Editing a nanobody against MraZ

We start with a nanobody that sits with all three CDR loops, and a little framework, against a largely helical surface of the bacterial transcriptional regulator MraZ. Every structure and outcome we discuss is a computed prediction, and none comes from an experiment.

The starting nanobody: QWQLVESGGGLVQAGGSLRLSCTASGFAVSMYQMAWYRQTAGNEREWVAFILNDGLKLYAKSVKGRFTISRDNAKNTVYLQMNSLKPEDTAVYYCATSESFLALASDEAYWGQGTPVTVSS

The target: MGWAARDFRSANEKTGSFLKRFRAALKRSESVDLFLSTYENKLDAKGRVSVPAPYRSVLERNRSPLYIYKSLTLPCLEGCGPERISQIVDAIDDMDSLSKEAEVLQTMLFSAQEMKIDSDGRMLLPAEFVEFAELDGVALFAGIGRSFQIWRPDRHQQRELESREQASERGVPRLTLGRRGGQGDR

Predicted complex (target, then binder):
Amino acid sequence: MGWAARDFRSANEKTGSFLKRFRAALKRSESVDLFLSTYENKLDAKGRVSVPAPYRSVLERNRSPLYIYKSLTLPCLEGCGPERISQIVDAIDDMDSLSKEAEVLQTMLFSAQEMKIDSDGRMLLPAEFVEFAELDGVALFAGIGRSFQIWRPDRHQQRELESREQASERGVPRLTLGRRGGQGDR
Amino acid sequence: QWQLVESGGGLVQAGGSLRLSCTASGFAVSMYQMAWYRQTAGNEREWVAFILNDGLKLYAKSVKGRFTISRDNAKNTVYLQMNSLKPEDTAVYYCATSESFLALASDEAYWGQGTPVTVSS
């Protein structure tokens, strides 16, 4: 993808063009609809996976493009509409363009890809994303509000267990986290 | 239930220093994206600093070089060391957390109650 170019001059030019398109998309999609619940959907060998039907409904109501990118620090992908990324764009505008902070945020934006959802409700994840999250046969979608994550299911489960164990070591009550979702549209 | 408790705010003269603390309950600060935000009267909260679960630290332009974010995992506490304070740093400072960096950066977070900081000339 052109957004994956990594030299600083090329990245700055693509960042400018991306930011302009992104601001236009933001005006179209300022809804407050939320991505909620957890779904597991089958991932085929080519990287096709259904986007959960409730998530597609959020995007459709907002007439919002879907963006997927690699998490900075977690072994998962994240998905959002343009409003989430616009705050990163605004933050970059307030930064020294050569700073570490600007570089980190620009790298996130360059990894972001607009996904097309076909008439069957599926998207094609690039091989790079599948490899990054080490997805194999199944992808877990976890809603976190105005964005969602895509995980290998066992890693998601292990992370949640580890978090509860560390919280229990500090003498606080465990919490029952939200409702488990079903599988989304297959 | 998650809880974030900020402390260390107060009155300080310009050029002075303060260290804010944010102690977390219900989750491990080492596993989550942590932030300091601040808010002046009549304005929206603005980000100040992030510390991500892998230790990456990011700073707003207005505080870079003067403020340092850090954490102590054994105490489950995040710090903001504020040096060379200016009157424009006067604000209520909030600790915030989320699993997702984008959620944290877009003001969709779990928040503490805040600790006021006043920097006098």
């Amino acid at each position: 993808m052109g957004w994956a170019a990594r030299d600083f001059r090329s990245a700055n030019e693509k960042t400018g063009s991306f930011l302009k398109r992104f601001r236009a998309a933001l005006k179209r999609s300022e809804s407050v609809d939320l991505f909620l619940s957890t779904y597991e959907n089958k991932l085929d060998a080519k990287g096709r996976v259904s986007v959960p039907a409730p998530y597609r409904s959020v995007l459709e109501r907002n007439r919002s493009p879907l963006y997927i990118y690699k998490s900075l620090t977690l072994p998962c992908l994240e998905g959002c509409g343009p409003e989430r990324i616009s705050q990163i764009v605004d933050a970059i505008d307030d930064m020294d363009s050569l700073s570490k902070e600007a570089e980190v945020l620009q790298t996130m934006l360059f990894s972001a890809q607009e996904m097309k959802i076909d008439s069957d409700g599926r998207m094609l994840l690039p091989a790079e994303f599948v490899e990054f999250a080490e997805l194999d046969g199944v992808a877990l979608f976890a809603g976190i509000g105005r964005s969602f994550q895509i995980w290998r299911p066992d890693r998601h489960q292990q992370r949640e267990l580890e978090s509860r164990e560390q919280a229990s070591e500090r003498g606080v009550p465990r919490l029952t986290l939200g409702r488990r979702g079903g599988q989304g549209d297959r | 239930q998650w809880q974030l408790v900020e402390s260390g705010g107060g009155l300080v003269q310009a050029g002075g220093s303060l260290r804010l603390s944010c102690t977390a309950s219900g989750f491990a600060v080492s596993m989550y994206q942590m932030a300091w935000y601040r808010q002046t009267a009549g304005n929206e909260r603005e980000w100040v600093a992030f510390i991500l679960n892998d230790g990456l630290k990011l700073y707003a332009k207005s505080v870079k070089g003067r403020f340092t974010i850090s954490r102590d995992n054994a105490k489950n506490t995040v710090y903001l060391q504020m040096n060379s304070l200016k009157p424009e740093d006067t604000a209520v400072y909030y600790c915030a957390t989320s699993e997702s960096f984008l959620a944290l950066a877009s003001d969709e977070a779990y928040w503490g109650q805040g600790t006021p900081v006043t920097v006098s000339s």

Numbering runs sequentially along each chain, with no antibody scheme. In CDR1, Ala28 and Met31 lie along the target helix bearing Arg159 and Gln166. CDR2 meets the target around Thr73 and Glu101. CDR3 sets Phe101 and Leu102 against a hydrophobic patch, while its Glu99 and Glu108 pair with target Arg159 and Arg84. Each step edits the best design so far, which we call the baseline.

We begin with Y32H and S106N, and predicted affinity is far lower. Binder Tyr32 only grazes target Arg159 and Ser163, while Ser106 hydrogen bonds to target Arg84. The variant cannot be placed reliably, so we cannot say which edit is responsible.

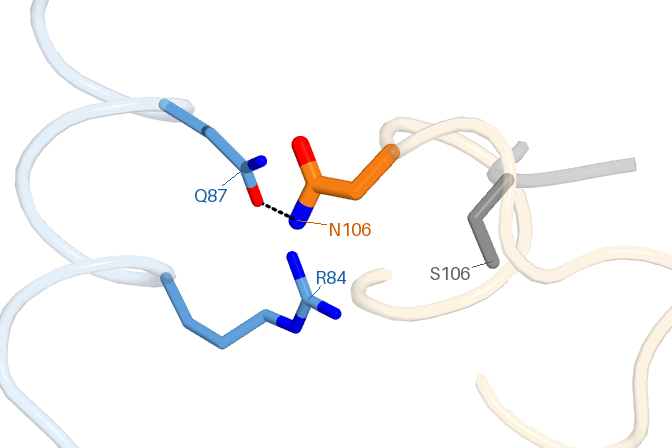
S106N beside target Arg84 and Gln87, with the old side chain gray, the new one orange and target residues blue. These views use one predicted model apiece and draw its polar contacts as dashes; only those that persist from model to model count as bonds in the text.

Next come A28P and N53S, a pair predicted to be neutral. Proline keeps alanine's contact with target Gln166 and adds Ser163, and serine preserves the hydrogen bond to target Thr73. The pose moves, gaining a salt bridge and losing some packing elsewhere, so the changes may cancel. We keep the starting design.

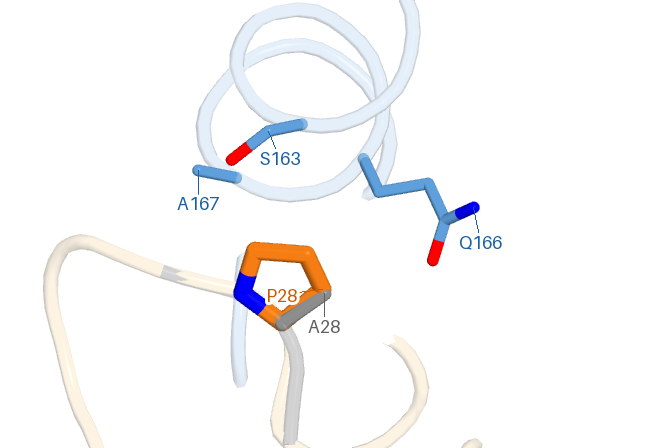
A28P near target Ser163, Gln166 and Ala167, with the old binder laid onto the new pose.

Q33V, A105S and S106Y together are predicted to impair binding severely. Valine cannot make the side-chain hydrogen bond that Gln33 offers target Thr73, and tyrosine may be too bulky where Ser106 meets target Arg84. Both explanations are tentative, since no dependable pose emerges.

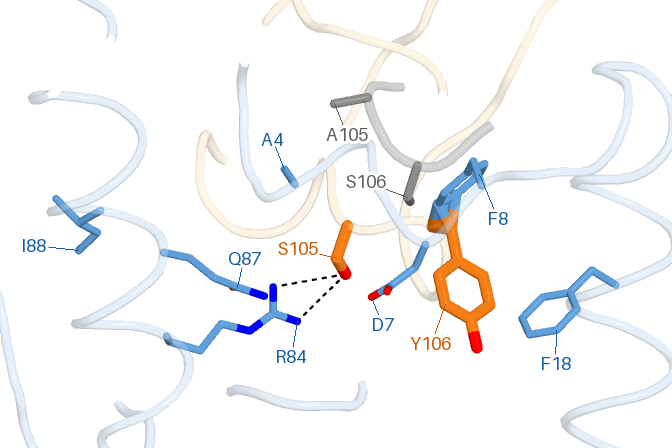
S106Y and A105S, with target residues including Arg84, Gln87 and Ile88.

With N53S, D54N and A105L, the modelled interface improves. Binder Ala105 has no stable contact, whereas leucine reaches target Gln87 and Ile88, plausibly covering nonpolar surface on that helix. Where Asp54 rests against target Thr73, Asn54, whose amide can donate a hydrogen bond, bonds to the backbone of target Leu72. Position 53 loses its bond to Thr73. We cannot divide the credit here, and all three edits enter the baseline.

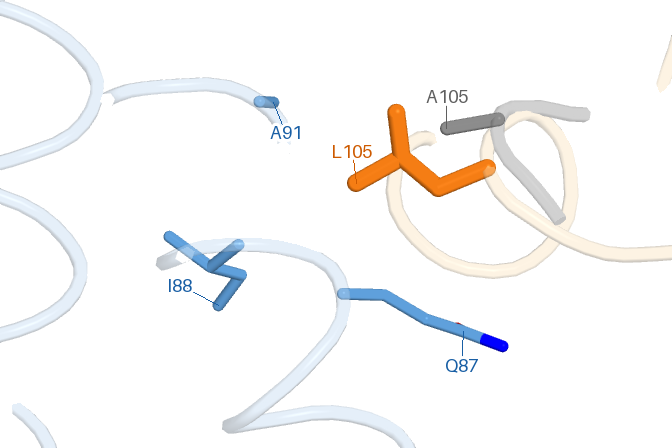
A105L beside target Gln87, Ile88 and Ala91.

Now we add A28P and D107Y, and predicted affinity is higher. Ala28 touches target Gln166 and Arg170, while the proline ring lies against Ser163, Gln166 and Ala167. Binder position 107 makes no lasting contact either way. As the pose adjusts, binder Leu56 and Lys57 engage target Lys100. Proline was part of a neutral pair earlier, so the gain may depend on Tyr107 or on the altered background. Both edits carry forward.

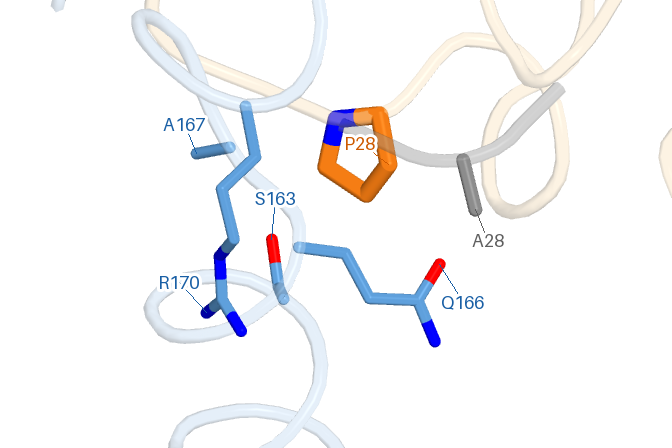
A28P alongside target Ser163, Gln166, Ala167 and Arg170.

The reversals P28A, N54D and Y107D have a strongly negative predicted effect. Ala28 retains only target Gln166, and Asp54 loses the bond to the backbone of target Leu72. This undoes the previous step and also removes Asn54. Because the drop looks larger than that step's gain, Asn54 probably contributes.

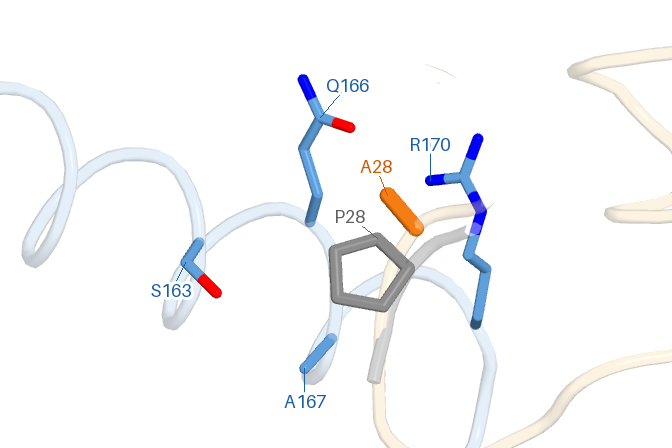
P28A alongside target Ser163, Gln166, Ala167 and Arg170.

For M31Q, S98V and E108A, the modelled interface deteriorates sharply, leaving no trustworthy placement. In the baseline, Met31 spreads over the target helix from Arg159 to Gln166, and Glu108 links target Arg84 with the backbone of Arg146. Glutamine is more polar than methionine and alanine has no carboxylate, so either could be costly. An indirect effect from binder position 98 is also possible.

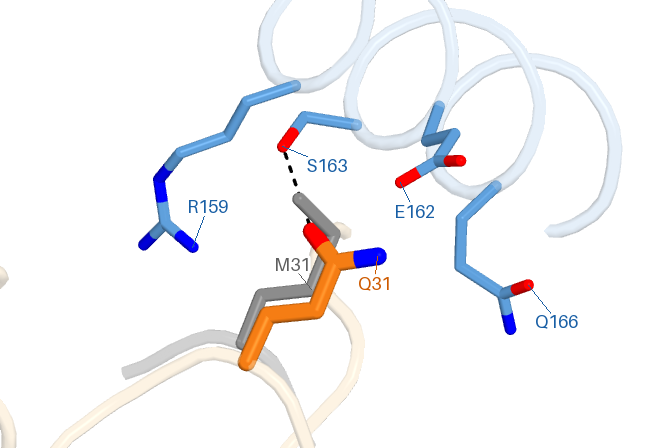
M31Q with target Arg159, Glu162, Ser163 and Gln166.

E99V, A103Y and Y110D are predicted to be highly deleterious. Tyr103 reaches much farther than alanine, hydrogen bonding to the target backbone at Ile144, Arg146 and Ser147. Val99 touches target Ile144 but gives up the salt bridge to Arg159, and binder position 110 stays out of steady contact. The added contacts may fail to repay the lost charge pair, or the tyrosine may itself push the loop out of place.

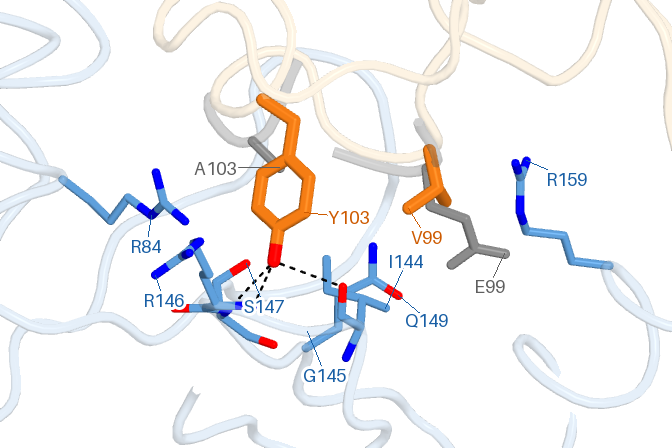
A103Y and E99V among target residues including Arg84, Ile144, Arg146, Ser147 and Arg159.

When we combine S100M, A103Y and L105E, predicted affinity is much lower. The pose is too uncertain to read, but we know what is removed: the Ser100 hydroxyl near target Glu78, and the leucine lying against target Ala91 and the target's own Leu105. A charged glutamate would probably suit that nonpolar spot poorly.

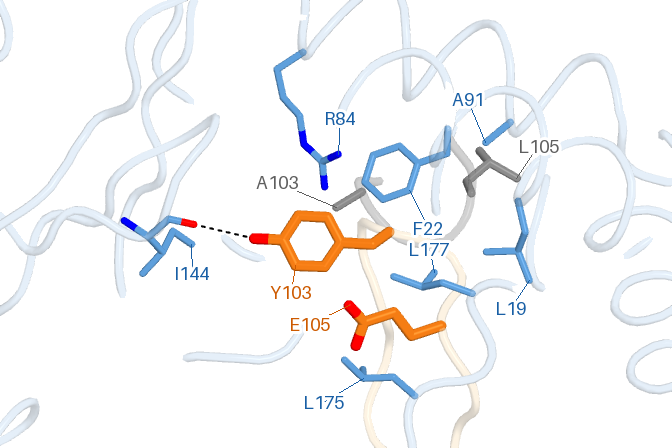
A103Y and L105E, with target residues including Arg84, Ala91 and Ile144.

The predicted effect of L52S with A109D is strongly negative, and the nanobody finds no convincing position. Leu52 leans on target Thr73, a contact that small, polar serine may not maintain. Binder Ala109 has no regular partner, so its contacts tell us nothing about the aspartate.

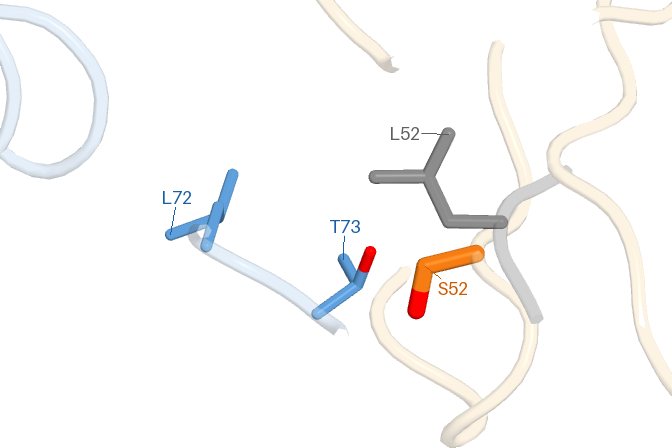
L52S next to target Leu72 and Thr73.

P28T and A109L are predicted to impair binding greatly. Threonine hydrogen bonds to target Gln166 but surrenders proline's contacts with Ser163 and Ala167. Leu109 gains a backbone hydrogen bond to target Gly181, while binder Leu102 slips off target Met108. The new bonds apparently do not compensate for the disturbed packing.

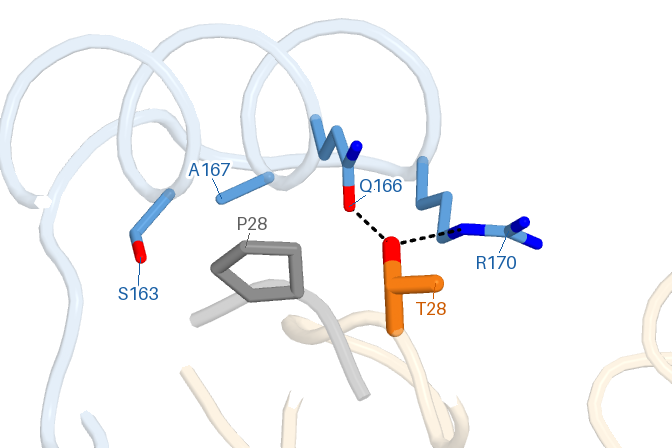
P28T alongside target Ser163, Gln166, Ala167 and Arg170.

With E99R and L102F, predicted affinity falls a long way. Arg99 pairs with target Glu160 in place of Arg159. Phe102 keeps leucine's contacts with target Tyr69, Ile88 and Met108 but loses Arg84. Reversing the charge beside Arg159 is a plausible cause, although the larger ring may also fit less well.

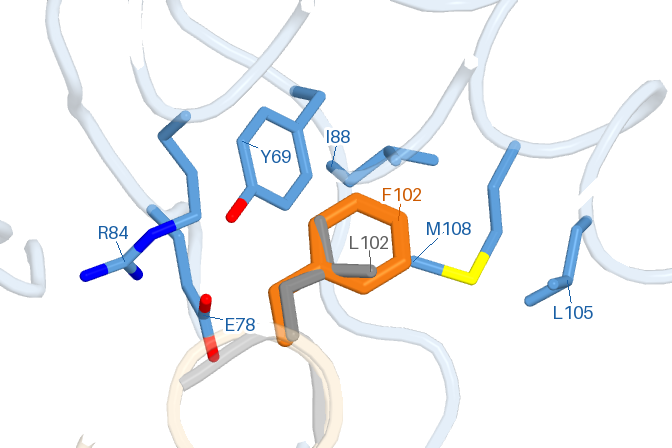
L102F among target Tyr69, Glu78, Arg84, Ile88, Leu105 and Met108.

We turn to S98W and S106T, and the modelled interface deteriorates badly. Baseline Ser106 lies against target Arg84 and hydrogen bonds to Gln87. Threonine's extra methyl might crowd that site, or tryptophan might distort the base of CDR3, where Ser98 has no stable target contact. Without a reliable pose we cannot choose.

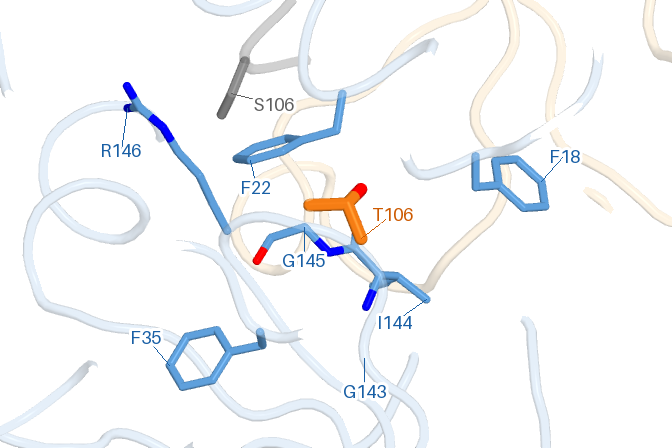
S106T with target residues including Ile144, Gly145 and Arg146, the variant laid onto the earlier design's pose.

M31K and A103E are predicted to be strongly deleterious. Lys31 keeps the backbone hydrogen bond to target Arg159 but loses methionine's packing along the helix, and it brings a positive charge near that arginine. Binder position 103 merely trades a glancing contact with target Arg84 for one with Ile144. This points toward the methionine side chain as important, without isolating it.

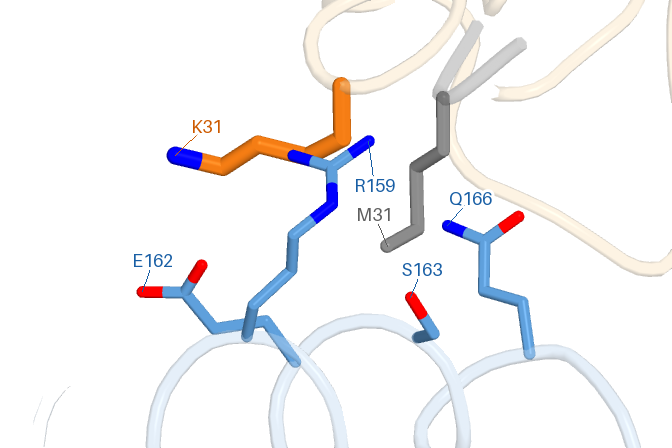
M31K with target Arg159, Glu162, Ser163 and Gln166.

After L102Q, A109E and Y110M, predicted affinity is far lower. Gln102 touches the same target residues as leucine and adds a backbone hydrogen bond to Arg84, while the other edited positions remain without steady partners. Meanwhile, CDR2 loses its backbone bonds to target Lys100 and Glu101. That shift may matter, as may the cost of burying a polar amide among hydrophobic neighbours.

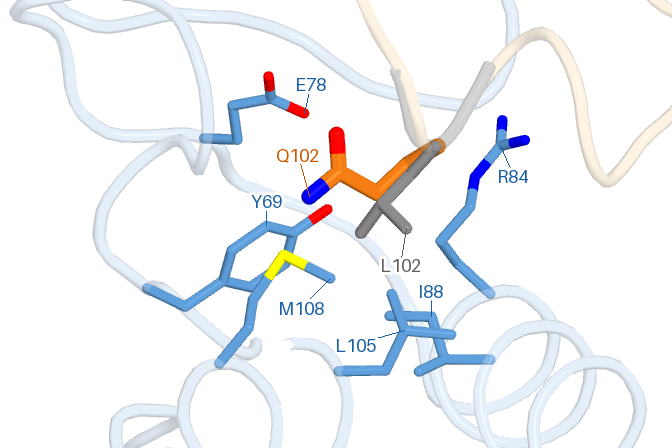
L102Q among target Tyr69, Glu78, Arg84, Ile88, Leu105 and Met108.

F27M, L56T and Y110D leave predicted affinity about where it was. Binder position 27 skims target Ala167 either way. Thr56 largely gives up leucine's contacts with target Lys100 and Val104, but binder Leu58 picks up Val104, perhaps compensating. Asp110 is tolerated here, which suggests that the earlier loss with E99V and A103Y owes more to those edits. The baseline stays.

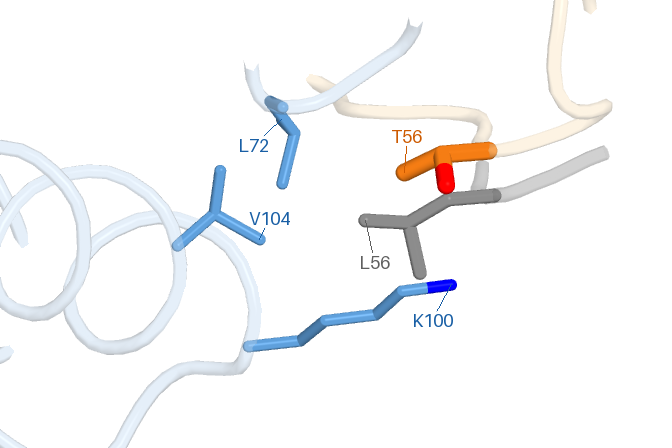
L56T near target Leu72, Lys100 and Val104.

Pairing L58N with E108Y has a large negative predicted effect. Leu58 normally rests on target Glu101, and tyrosine cannot reproduce the salt bridge from Glu108 to target Arg84. As with the earlier variant lacking Glu108, no credible pose results, though both carry other edits.

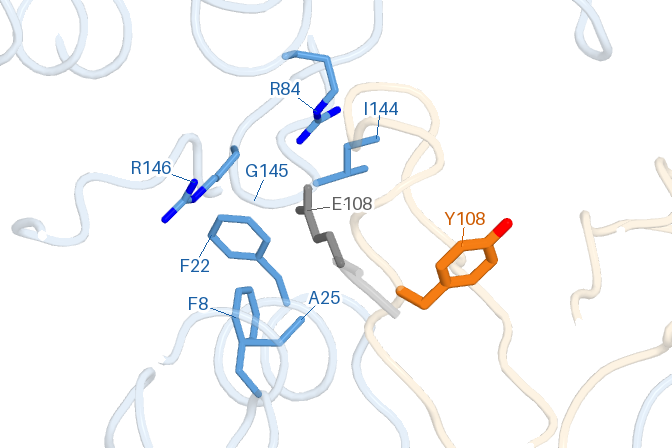
E108Y with target residues including Arg84, Ile144 and Arg146, the variant laid onto the earlier design's pose.

L56W and S100G are predicted to impair binding markedly. Tryptophan keeps target Val104 and exchanges Lys100 for Leu72, while glycine loses serine's hydrogen bond to target Glu78. Since position 56 accepted threonine, we might suspect the lost bond and a more flexible CDR3, but tolerating a small residue does not imply room for a large one.

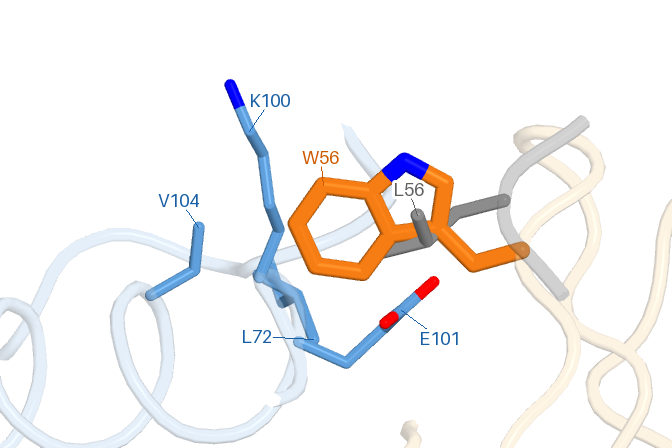
L56W near target Leu72, Lys100, Glu101 and Val104.

The best design overall is the baseline from the fifth step, carrying A28P, N53S, D54N, A105L and D107Y. Its predicted binding is far better than that of the start, and its interface is modelled with confidence.

Its sequence: QWQLVESGGGLVQAGGSLRLSCTASGFPVSMYQMAWYRQTAGNEREWVAFILSNGLKLYAKSVKGRFTISRDNAKNTVYLQMNSLKPEDTAVYYCATSESFLALLSYEAYWGQGTPVTVSS

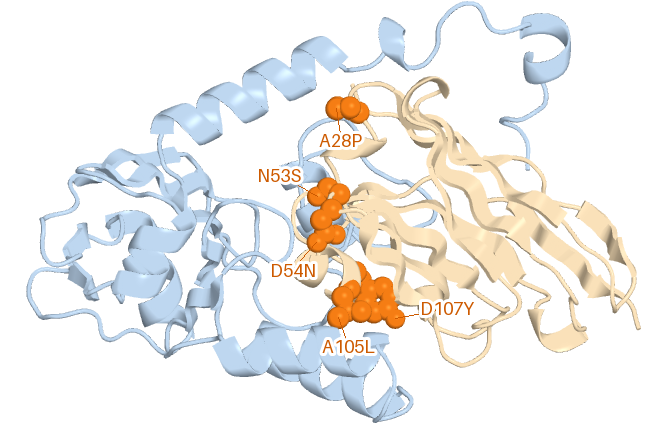
The whole final complex, with the target pale blue, the binder pale orange and side chains that differ from the start as orange spheres.

So what does MraZ want from a binder? Because the edits come in groups, our reading of single positions is an inference. The predictions favor a hydrophobic centre in CDR3, with Phe101, Leu102 and Leu105 covering target Tyr69, Leu72, Ile88, Ala91, Leu105 and Met108. Around it they favor acidic residues at binder positions 99 and 108, facing target Arg159 and Arg84, and small hydroxyl side chains at 100 and 106, bonding to target Glu78 and Gln87.

In CDR1, they favor nonpolar Pro28 and Met31 along the target helix. Binder Gln33, Leu52 and Asn54 supply amides and packing for the target loop at Leu72 and Thr73, while the CDR2 backbone holds target Lys100 and Glu101. Binder Tyr107 belongs to the favored design for reasons the contacts do not explain, and positions 27, 56 and 110 show some latitude.

The predictions disfavor combinations that remove the glutamates, replace the interface serines, or put polar or charged groups at binder positions 31, 52, 102 and 105. They also caution us against chasing extra hydrogen bonds, since several variants gain them and still have much lower predicted affinity.